Substitutions in a minibinder against glutaredoxin

Target, glutaredoxin: MSDVQEFIRETVTQHPVVLFMKGTAQFPQCGFSGKAIQILKSCGVKKLVTVNVLEDDEVRQGIKEFSSWPTIPQLYVAGEFIGGSDIMNEMNESGELKTLLEQSGATA

Starting binder, 89 residues: DEEERRREIERIAERALRTSIRMLEIAARMARKAKNDPEESEEYKEELKAVKKRVIKQYERLVKLGVPEEAKKEFKEKLEEFIKIIKNQ

The site on the target combines aromatic and aliphatic side chains (F32, W69, F81, I87, M91) with acidic ones (E80, D86, E90, E93, E96). Helix 1 of the binder lies across target F81 and the helix bearing I87 and E90. Helix 2 faces the target loop from S67 to T71 and the region around D86.

All structures and binding effects described here come from prediction, not laboratory testing. Each variant is built on and compared with the baseline, meaning the best design so far.

1. Per the model, E47P probably impairs recognition of the target severely. Binder E47, in helix 2, packs against target W69, G84 and D86 and hydrogen-bonds to the backbone of S85, D86 and I87. The proline variant has no reliable bound arrangement. Proline cannot make those side-chain bonds and may also distort the helix, so E47 stays.

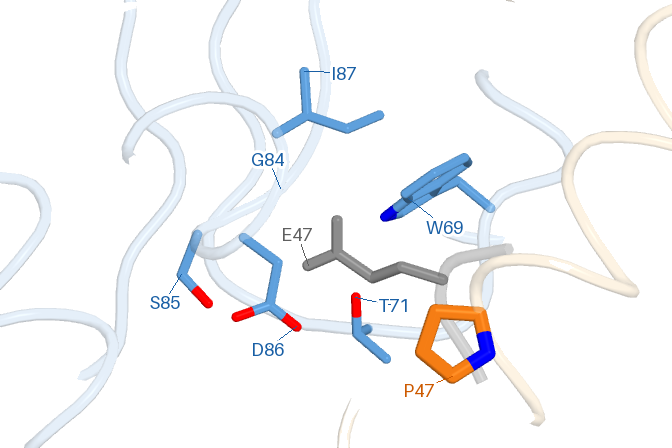
E47P laid onto the earlier design's pose, with the old side chain gray, the new one orange, and target W69, T71 and G84 to I87 blue. Each close-up shows one of several predicted models, with close polar atoms joined by dashes; the text follows the consensus of the predictions, so the two can differ.

2. The predicted verdict on E43H is an improvement. Binder E43, in helix 2, rests on target F32 but places a negative charge near target D86. Histidine keeps the F32 contact while packing against D86 and hydrogen-bonding to it. Trading repulsion for a hydrogen bond plausibly explains the gain, and E43H enters the baseline.

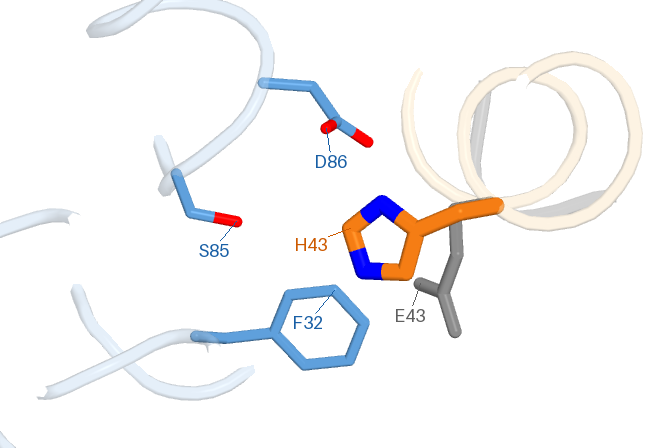
E43H with target F32, S85 and D86.

3. In predicted binding, E47R makes the binder inferior to the baseline. Arginine forms a salt bridge with target D86 and packs on T71, but gives up the glutamate's backbone bonds and its packing on W69 and G84. Elsewhere, binder I26 gains contact with target I87, while binder T19 and E46 lose their links to target E80 and T71, respectively. A carboxylate accepting bonds from backbone amides seems worth more here than a charge complementary to D86. E47 is retained.

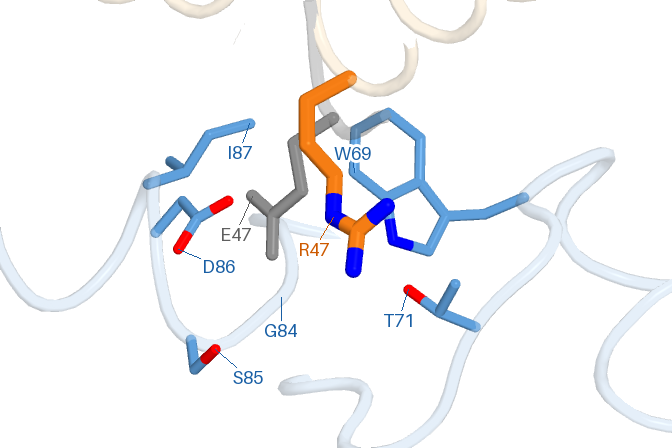
E47R with target W69, T71 and G84 to I87.

4. R29V is likely a major setback in the model. Binder R29, in helix 1, forms salt bridges with target E90 and E96, whereas valine only packs on E90. Binder R22 picks up a bridge to E96, apparently without making up the loss. This acidic patch seems to need a long, positive side chain at position 29, and the arginine stays.

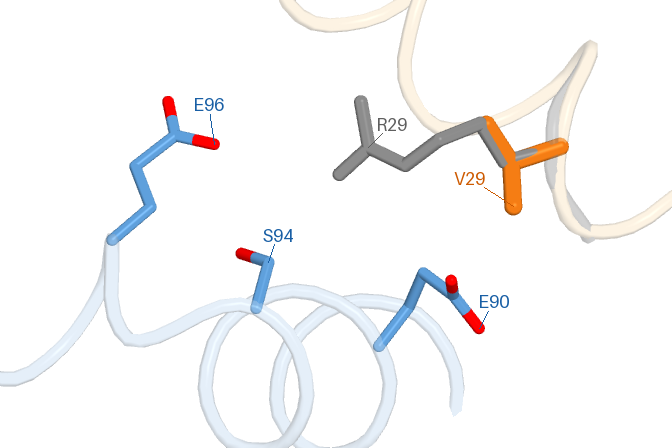
R29V with target E90, S94 and E96.

5. With K57F, computed binding is essentially unchanged. Binder K57, in helix 2, hydrogen-bonds to target S68, which phenylalanine only grazes. That bond appears to contribute little, and the substitution is not adopted.

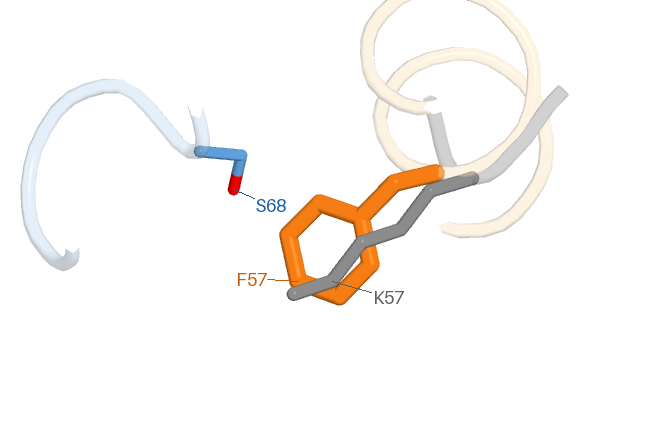
K57F with target S68.

6. The I26V variant is predicted to outperform the baseline. Binder I26, in helix 1, packs against target E90 and M91. Valine keeps these contacts and also meets I87, although that contact does not persist in later models. The smaller side chain may let the helices sit together more comfortably, but the contacts offer no firm explanation. I26V is carried forward.

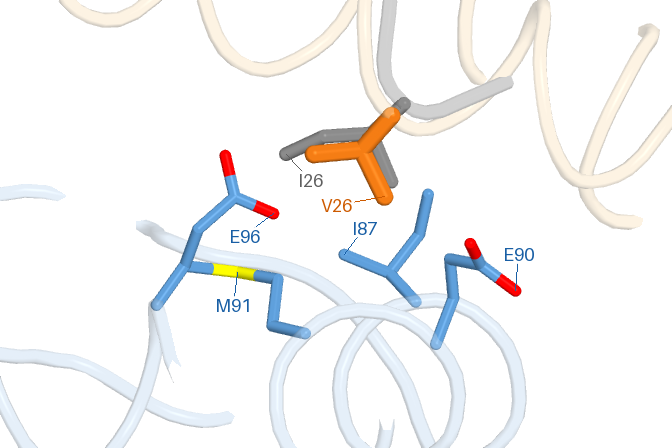
I26V with target I87, E90, M91 and E96.

7. According to the model, R22S probably leaves recognition intact. Binder R22, in helix 1, only brushes target I82, M91 and L100, and serine makes no consistent contact. There seems to be little to lose at this position. The baseline keeps R22.

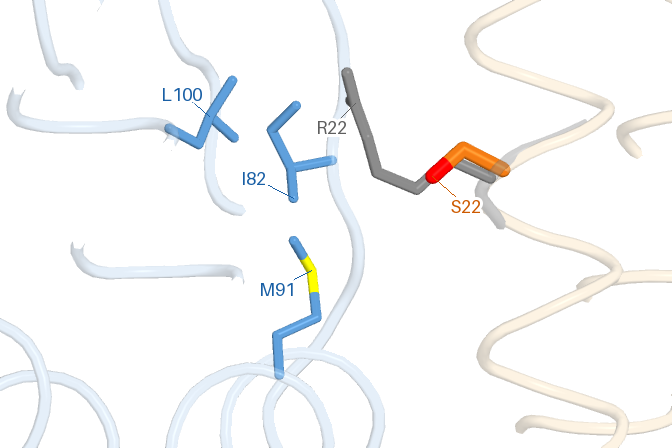
R22S with target I82, M91 and L100.

8. M30T amounts to a large predicted setback. Binder M30, in helix 1, lies against target D86, I87 and E90. Threonine loses I87 and scarcely reaches the others. Short and polar, it probably leaves a gap that the flexible, hydrophobic methionine fills. M30 remains.

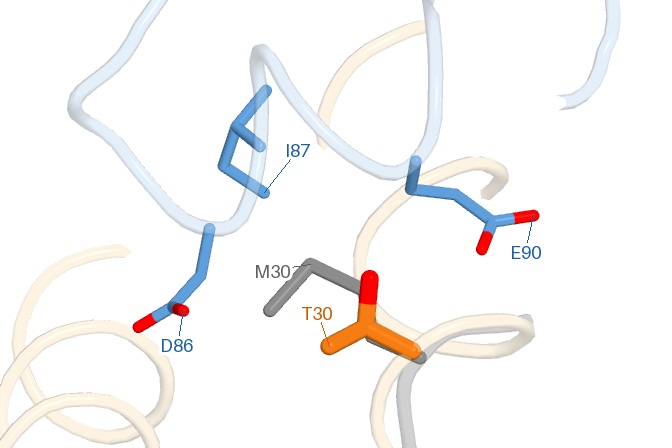
M30T with target D86, I87 and E90.

9. M23S is expected to make the binder far inferior to the baseline. Binder M23, in helix 1, packs on the rings of target W69 and F81, while serine makes only a glancing contact with I82. The likely cost is the loss of nonpolar bulk against a hydrophobic surface. The variant is dropped.

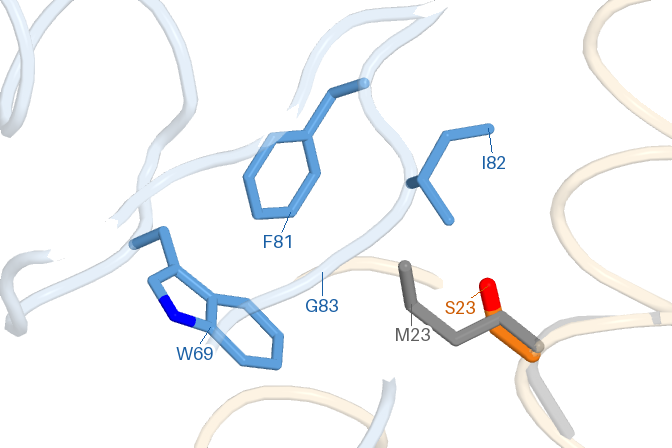
M23S with target W69, F81, I82 and G83.

10. R54H is likely an improvement in modelled binding. Binder R54, in helix 2, hydrogen-bonds to the backbone of target S67 and packs on F81. Histidine preserves these interactions and adds packing on W69, suggesting that a compact polar ring suits this aromatic surface. The bond from binder K57 to target S68 disappears, consistent with its apparent unimportance in variant 5. R54H joins the baseline.

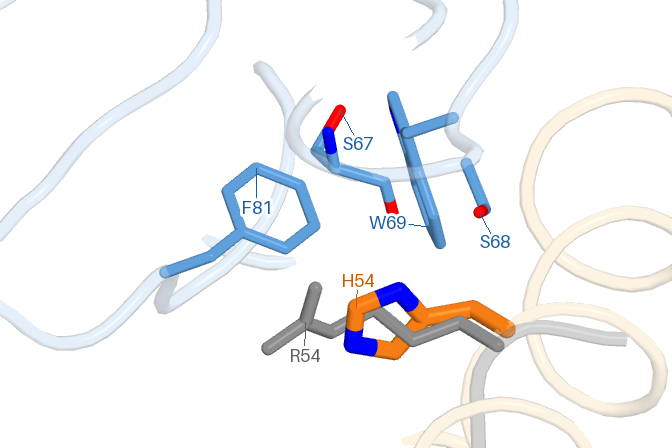
R54H with target S67, S68, W69 and F81.

11. For M23L, predicted binding holds about level. In the current baseline, binder M23 contacts target W69, F81 and I87, and leucine retains only I87. Meanwhile, binder R15 gains a salt bridge with target E80, and binder K33 packs on target E90, which may offset the loss. Set beside M23S, this suggests that hydrophobic bulk matters more than the particular aromatic contacts. M23 is kept.

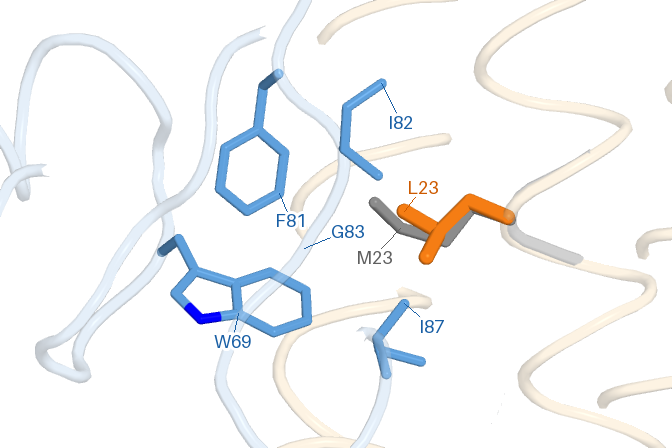
M23L with target W69, F81, I82, G83 and I87.

12. The E46M variant roughly matches the baseline in the predictions. At this helix 2 position, glutamate and methionine both pack on target T71, so the contact does not appear to depend on charge. The substitution is not carried forward.

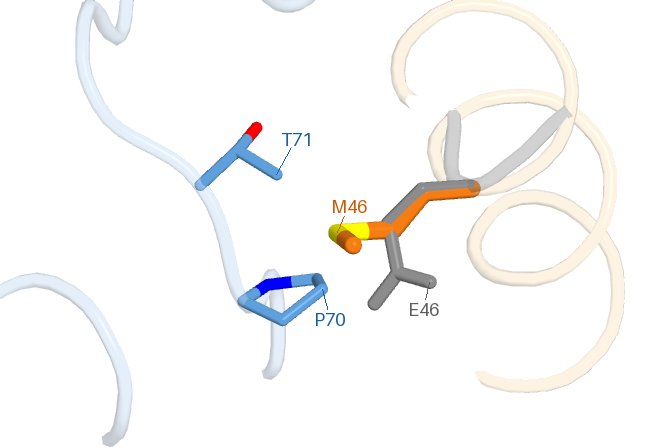
E46M with target P70 and T71.

13. Per the model, T19A probably weakens recognition. Binder T19, in helix 1, packs on target E80, which alanine hardly reaches. Binder R15 gains a bridge to E80 and binder E47 gains packing on target I87. However, E47 loses its bond to the target S85 backbone, and binder Y44 loses its backbone bond to target D86. Threonine may therefore help seat the binder as a whole, and it stays.

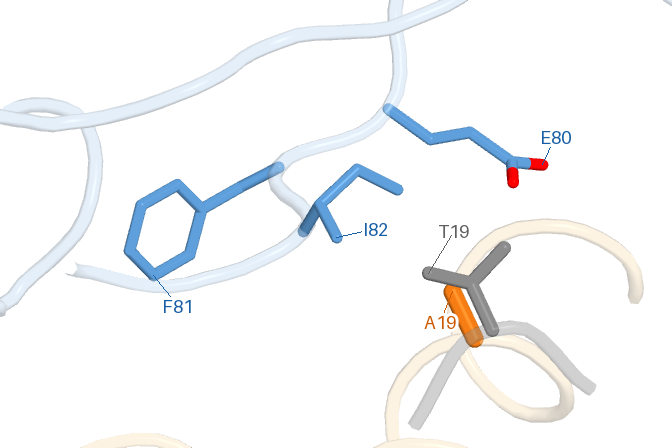
T19A with target E80, F81 and I82.

14. Y44K comes out as a neutral change in computed binding. Binder Y44, in helix 2, packs on target D86 and makes a backbone hydrogen bond to it. Lysine keeps the packing, loses the bond and forms no salt bridge despite its charge. Binder K33 gains packing on target E90. The aromatic ring seems dispensable, but the baseline is unchanged.

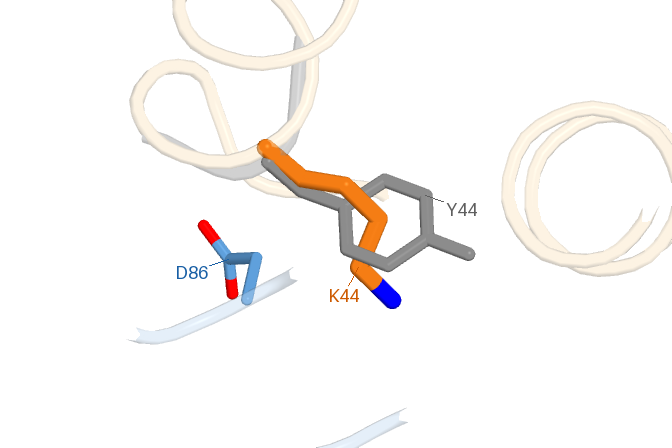
Y44K with target D86.

15. R22K is expected to leave the binder on par with the baseline. Lysine replaces the arginine's faint contacts with a salt bridge to target E96. The bridge brings no evident benefit, perhaps because it is exposed to solvent and binder R29 already engages E96. R22 is retained.

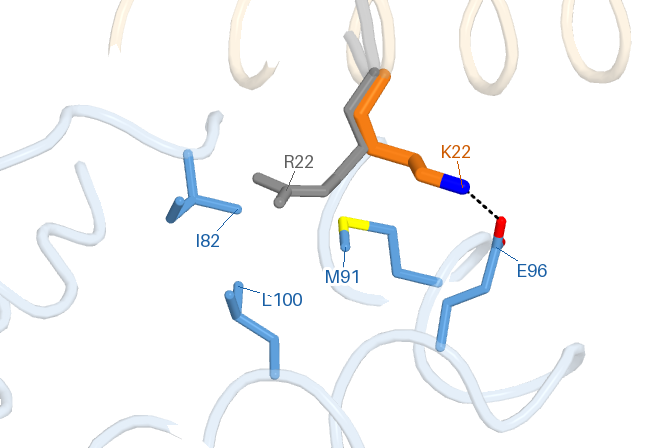
R22K with target I82, M91, E96 and L100.

16. Y44F is likely a wash in the model. Phenylalanine preserves the packing and the backbone bond with target D86. As with Y44K, removing the tyrosine hydroxyl has no apparent cost. The baseline keeps Y44.

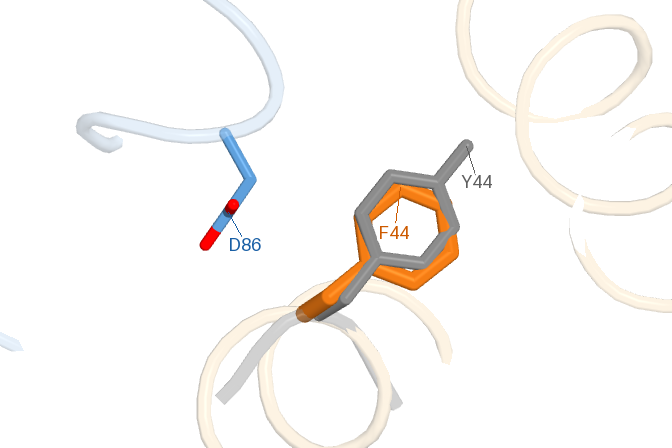
Y44F with target D86.

The best design carries I26V/E43H/R54H. It is predicted to bind far better than the starting binder, and its interface is modelled with confidence.

Final binder: DEEERRREIERIAERALRTSIRMLEVAARMARKAKNDPEESEHYKEELKAVKKHVIKQYERLVKLGVPEEAKKEFKEKLEEFIKIIKNQ

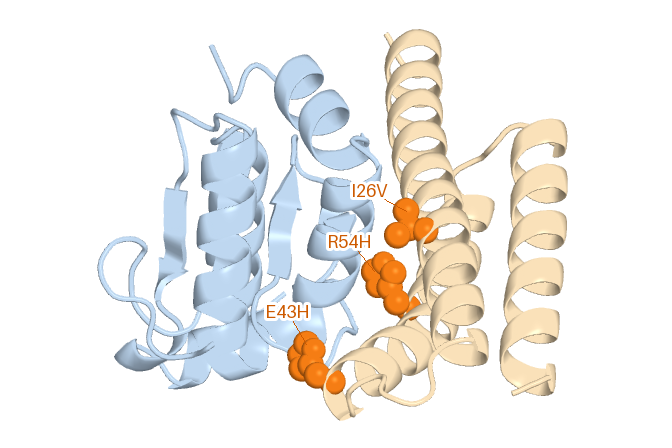
The final complex, with the target pale blue, the binder pale orange and the side chains that differ from the start as orange spheres.

On binder helix 1, the predictions favor substantial hydrophobic side chains at positions 23 and 30: methionine or leucine at 23, by target W69, F81 and I87, and methionine at 30, over target D86, I87 and E90. Between them, they prefer valine to isoleucine at 26. They also favor arginine at 29 to pair with target E90 and E96, and threonine at 19 against target E80.

On binder helix 2, they favor glutamate at 47 to engage the target backbone from S85 to I87, histidine at 43 to bond with target D86, and histidine at 54 to bridge the target S67 backbone and the W69 and F81 rings. Binder positions 22, 44, 46 and 57 tolerate the substitutions tried.

The predictions argue against small polar residues at 23 or 30, valine at 29, alanine at 19, an acid at 43, and proline or arginine at 47. Although the site is acidic, a new salt bridge is no assurance of better predicted binding, especially when it displaces hydrogen bonds to the target backbone.